The nanobody covers an extended strand near the N terminus of a Ner winged helix-turn-helix DNA-binding domain-containing protein, along with a mid-chain loop and a patch around a short C-terminal helix.

Target sequence: MMNGKEVISADWHRIDIVAALHKRGMTMRGLSEDAGLKPDTLKNALARSYPKGERIIAGALNVDPASIWPSRYMRKAS

Starting nanobody: ELQLVESGGGLVQAGGSLTVSCAASGRLENYLKVGWSRQAPGKERELVAGIYSDGYLDYADTVKGRFTISRDNAKNTLYLQMNSLKPEDTAMYYCAAARPINRVLYELYWGQGTQVTVSG

Every structure and outcome here comes from computation, with nothing measured at the bench. Numbering is sequential along each chain and follows no antibody scheme.

At the start, binder V104, Y106 and L108 in CDR3 and framework W110 pair backbone to backbone with target A10, I8, E6 and G4, respectively. Binder K33, A96 and L108 gather around target M74, while CDR2 meets the target loop at R48 and S49. Each step mutates the reference, meaning the best design so far.

Step 1 makes V104→I in CDR3, and predicted affinity is essentially unchanged. Isoleucine keeps valine's backbone hydrogen bond with target A10. That bond uses no side-chain atoms, which probably explains why an extra carbon matters so little. The starting design remains the reference.

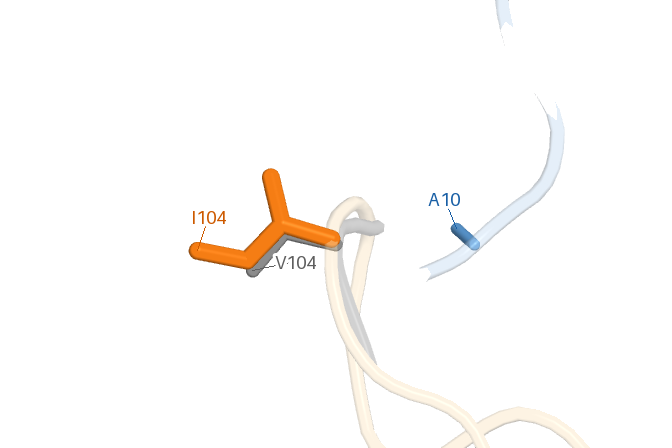
V104→I beside target A10, with the old side chain in gray, the new one in orange and the target in blue. The close-ups each come from a single predicted structure, whose polar contacts are dashed; the text goes by what most predictions agree on, which may be fewer bonds.

Step 2 combines R103→F + V104→I, and predicted binding is weaker. CDR3 position 103 only grazes target A10 with either side chain, and the backbone bond at 104 persists. Since V104→I alone is neutral, suspicion falls on the phenylalanine, though the contacts offer no reason.

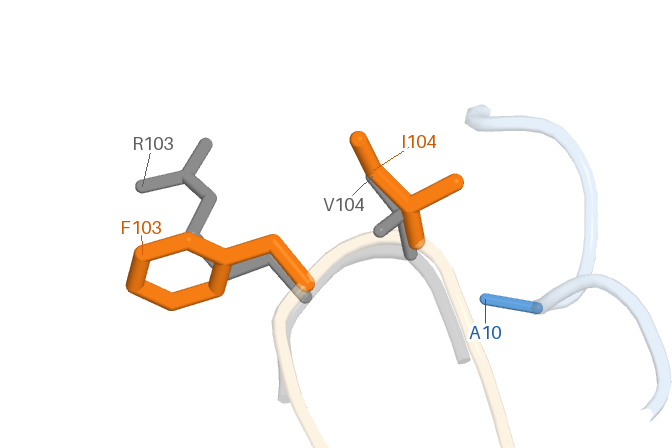
R103→F + V104→I, shown with target A10.

Step 3, A96→L at the base of CDR3, is computed to be highly unfavorable. The alanine methyl sits against target M74, whereas the leucine variant cannot be placed reliably on the target. A plausible reading is that this spot has room for only a small side chain.

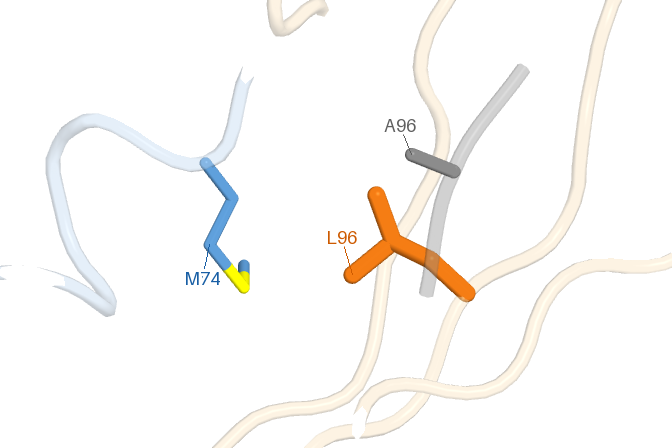
A96→L, shown with target M74.

In step 4, K33→I + D58→H + L105→V, predicted affinity falls. In the reference, CDR1 K33 hydrogen-bonds to the backbone of target R72 and leans on M74, CDR2 D58 hydrogen-bonds to target S49, and CDR3 L105 rests on target V7. The variant's binding mode is uncertain, and the blame cannot be divided among the mutations.

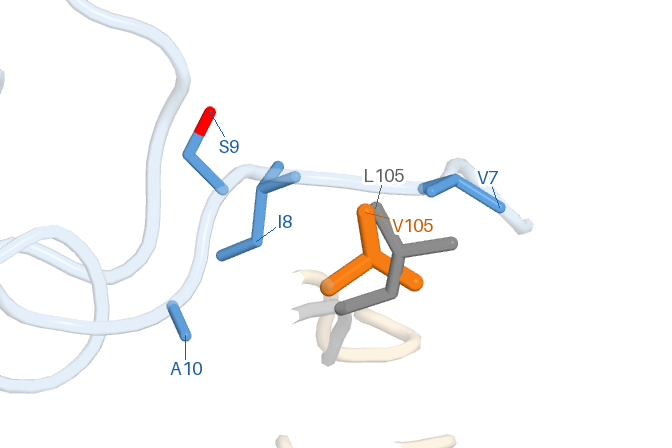
L105→V alongside target V7, I8, S9 and A10.

Step 5 takes D58→H alone, and predicted binding is much weaker. Aspartate lies against target S49 and hydrogen-bonds to it; with histidine, no dependable arrangement of the complex emerges. A compact carboxylate is a good acceptor for serine, and the bulkier ring may be unable to match its geometry.

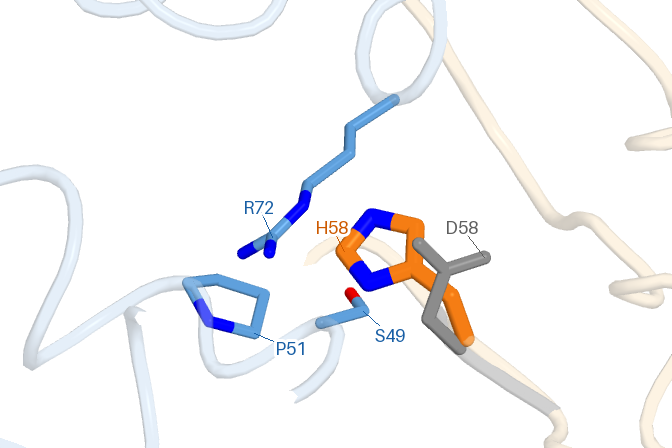
D58→H laid onto the earlier design's pose, with target S49, P51 and R72.

With Y52→E + D58→N in CDR2, step 6 is predicted to bind worse. Y52 sits against target S49, but glutamate only skims R48 and S49. N58 still touches S49 without the hydrogen bond. Binder L108 gains contact with target E6, apparently too little to offset a looser hold on the loop.

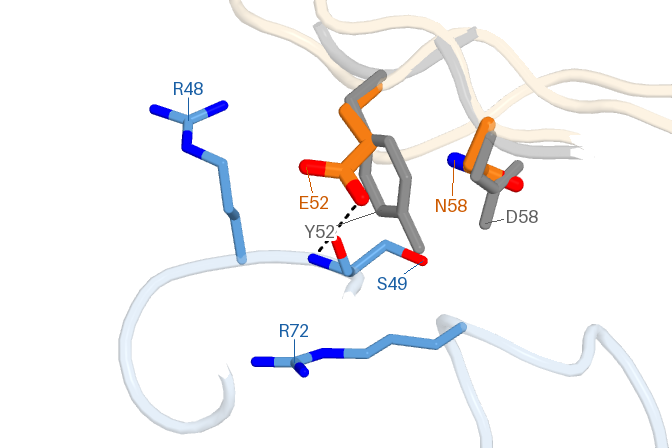
Y52→E + D58→N near target R48, S49 and R72.

Step 7 introduces D58→Y + Y59→R, and predicted affinity falls steeply. Binder Y59 has no consistent target contact, while D58 is the partner of target S49. The variant has no trustworthy placement. Losing the aspartate is a likely cause, given step 5, but the arginine may contribute.

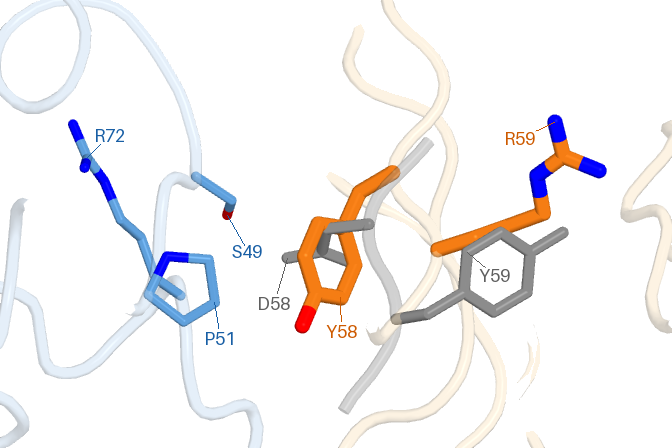
D58→Y + Y59→R, with target S49, P51 and R72.

For step 8, L108→Q + Y109→N at the end of CDR3, predicted affinity is far lower. L108 pairs with the backbone of target E6 and touches M74, and Y109 lies against target K5. Where the variant would sit is unclear. Polar amides are probably poor substitutes for the nonpolar surfaces that cover methionine and the lysine's carbon chain.

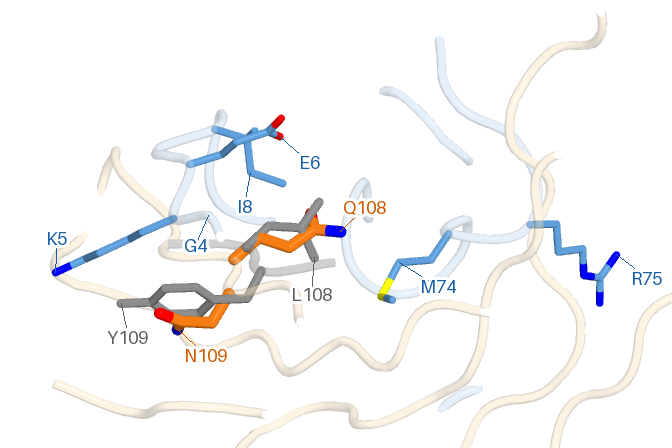
L108→Q + Y109→N among target G4, K5, E6, I8, M74 and R75.

Step 9 is Y52→H, and predicted binding weakens. Tyrosine contacts target S49, while the histidine variant settles into no convincing position. As with glutamate in step 6, a smaller, more polar side chain may cover this loop less well.

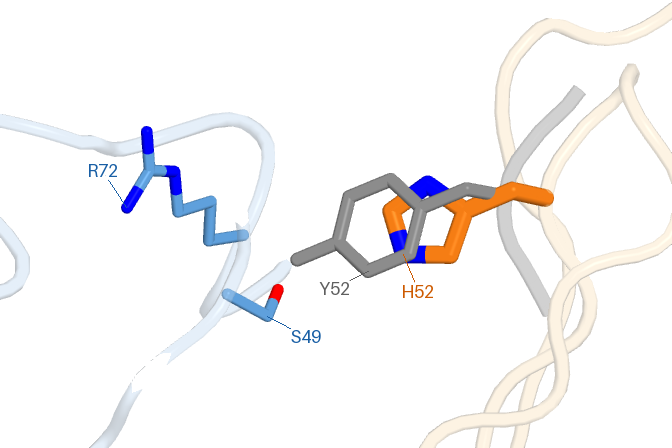
Y52→H near target S49 and R72.

Step 10, V34→I + V104→I + L108→F, is computed to be unfavorable. Beforehand, CDR1 V34 brushes target M74, L108 presses against it, and V104 pairs with target A10. The new contacts are too uncertain to read. Because V104→I is tolerated alone, crowding near the methionine from position 34 or 108 is a reasonable guess.

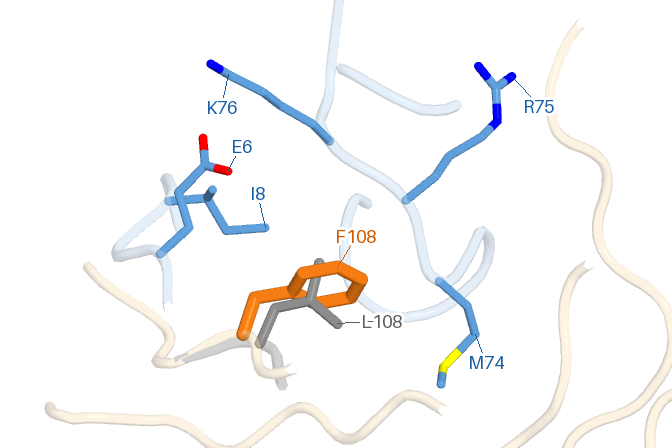
L108→F with target E6, I8, M74, R75 and K76.

Step 11 makes L57→T in CDR2, and predicted affinity rises. Neither residue holds a lasting contact with the target, so the interface does not explain the gain. Threonine suits β strands and might steady the neighboring binder residues Y56 and D58. This variant becomes the reference.

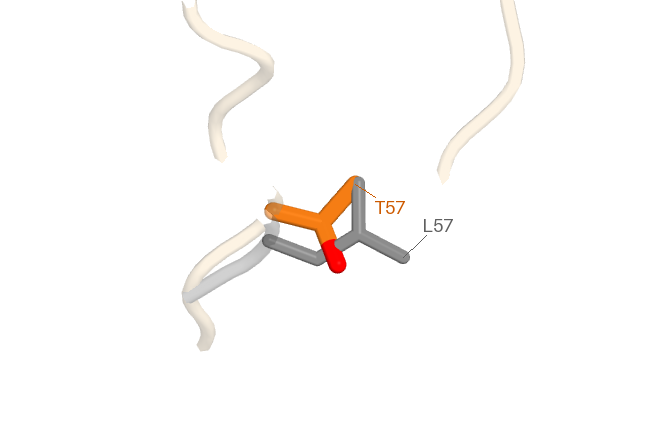
L57→T, with no target residue close enough to draw.

In step 12, D58→G + A98→D, predicted binding is far weaker. Glycine removes the side chain that bonds to target S49, and aspartate puts a charge where CDR3 A98 lightly touches target M74. Either could be costly, and the modelled complex is too doubtful to separate them.

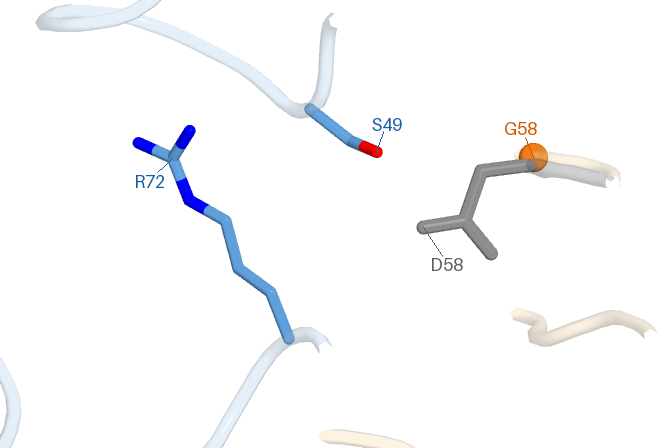
D58→G laid onto the earlier design's pose, with target S49 and R72.

Step 13 pairs V34→T + V104→D and is predicted to bind better. Position 34 still only brushes target M74, and position 104 keeps its backbone bond with target A10. These unchanged contacts do not reveal which mutation helps, but they suggest that neither site needs a hydrophobic side chain. Both mutations join L57→T in the reference.

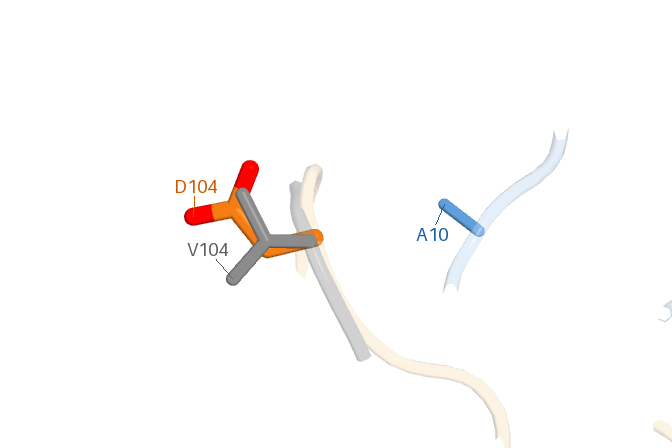
V104→D beside target A10.

For step 14, L32→R + A98→L + Y106→L, predicted affinity is higher. Where A98 hardly reaches target M74, L98 fits against S71 and M74. L106 keeps the tyrosine's backbone bond with target I8 and its contacts with I8, A10 and S71, and adds S9 and P70. CDR1 position 32 stays at the fringe of target S71.

Elsewhere, binder K33 stops leaning on target R72, and binder D54 loses a salt bridge with target R48. Closer packing by the leucines between the target's strand and helix plausibly outweighs these losses, although no mutation is tested alone. All three enter the reference.

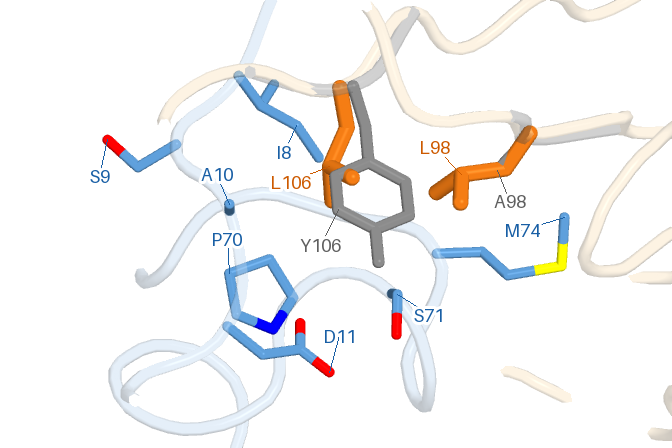
A98→L + Y106→L among target I8, S9, A10, D11, P70, S71 and M74.

Step 15 applies Y52→F + R103→K + L108→V, and predicted affinity falls sharply. Positions 52 and 103 are marginal contacts before and after. V108 keeps the backbone bond with target E6 but touches I8 in place of M74. Binder A96 and L98 also lose M74, and L106 loses target S9.

New contacts form from binder S37 to the target M74 backbone, binder R45 to target K76 and binder W110 to target E6, without making up the difference. The shorter valine may undo the packing around the methionine, though its effect is not isolated.

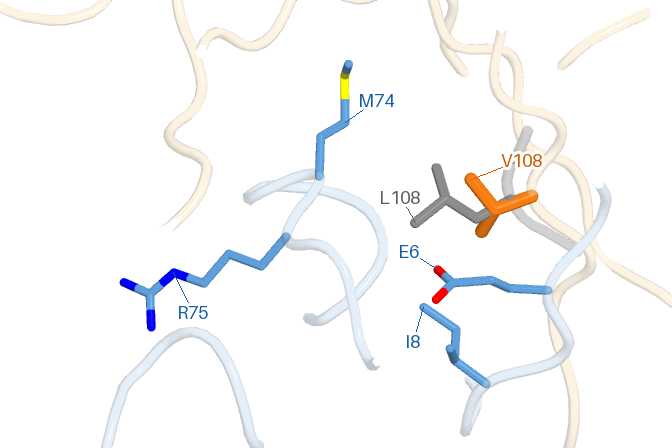
L108→V with target E6, I8, M74 and R75.

Step 16, R103→Q, leaves predicted binding about level. Glutamine, like arginine, scarcely meets target A10, so the positive charge seems dispensable. Together with step 2, this hints that a polar residue suits the site better than an aromatic one. The reference keeps R103.

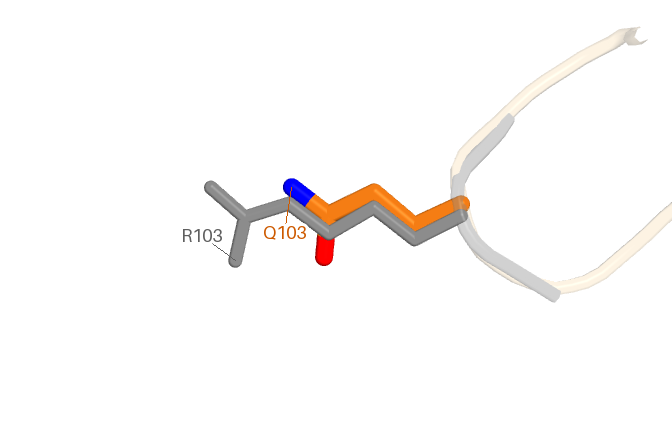
R103→Q, with no target residue near enough to show.

Step 17 brings Y56→H + D104→V + L105→M, and predicted affinity is lower. CDR2 Y56 lies against target R48 and hydrogen-bonds to the S49 backbone, whereas histidine makes no stable contact. Positions 104 and 105 keep their hold on target A10 and V7. Binder E1 gains packing against target K5, while A96 loses target M74. The missing tyrosine is a likely cause, but reverting 104 may also undo part of step 13.

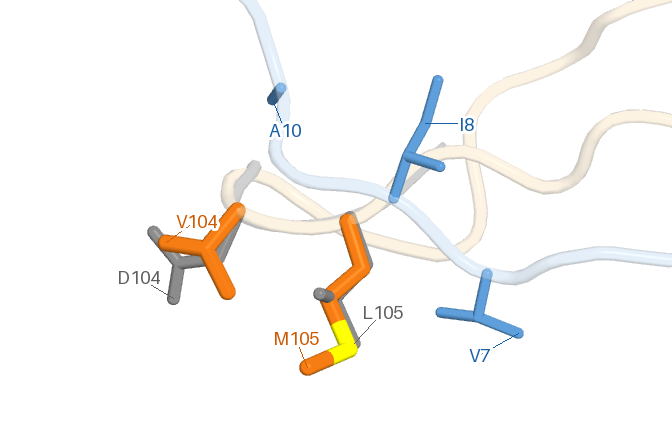
D104→V + L105→M along target V7, I8 and A10.

Step 18, Y56→T + D58→Y, is predicted to bind worse. Threonine gives up the contacts with target R48 and S49, and Y58 merely skims S49 and P51, with no hydrogen bond. Binder D61 loses its salt bridge with target R55, and A96 and L106 lose target M74 and P70, respectively. Binder E1 gains packing against target K5, and K33 a bond to the target S71 backbone, but the loosening of CDR2 appears to dominate.

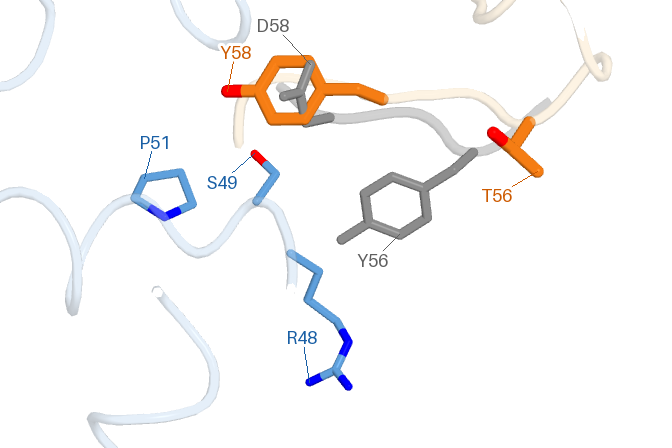
Y56→T + D58→Y near target R48, S49 and P51.

The best design is the reference from step 14, carrying L32→R + V34→T + L57→T + A98→L + V104→D + Y106→L. Its predicted binding is much stronger than that of the starting nanobody, and its interface is modelled with confidence.

Final nanobody: ELQLVESGGGLVQAGGSLTVSCAASGRLENYRKTGWSRQAPGKERELVAGIYSDGYTDYADTVKGRFTISRDNAKNTLYLQMNSLKPEDTAMYYCAALRPINRDLLELYWGQGTQVTVSG

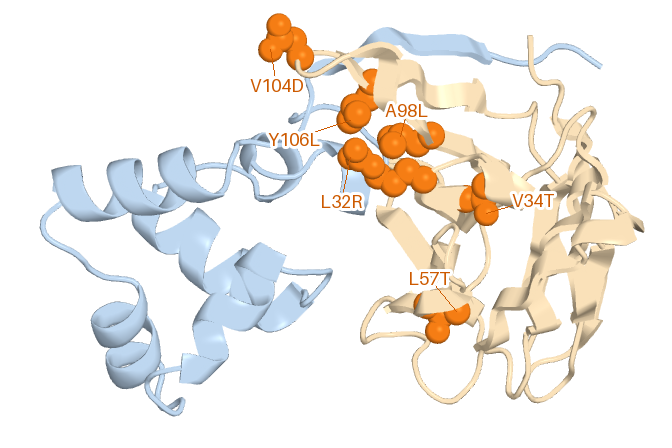
The whole final complex, with the target in pale blue, the binder in pale orange and the side chains that differ from the start as orange spheres.

The predictions favor a binder that pairs its backbone with the target's N-terminal strand through positions 104, 106, 108 and 110. Along that strand, binder I101 and L105 give target V7 nonpolar cover, while acidic E1 and E107 and aromatic Y109 surround target K5. At the target's S71 and M74 patch, they favor closely fitted aliphatic side chains: a small alanine at binder 96 and leucines at 98, 106 and 108, though the evidence for the leucines comes from combined mutations. At the target's R48 and S49 loop, they favor aspartate at binder 58 and tyrosines at 52 and 56. Polar residues are acceptable at binder 34, 57, 103 and 104, whose side chains make little or no target contact.

The changes to avoid, by these predictions, are replacing binder D58, enlarging A96, trading the CDR2 tyrosines at 52 and 56 for smaller polar residues, and altering the size or polarity of L108 beside the target's methionine.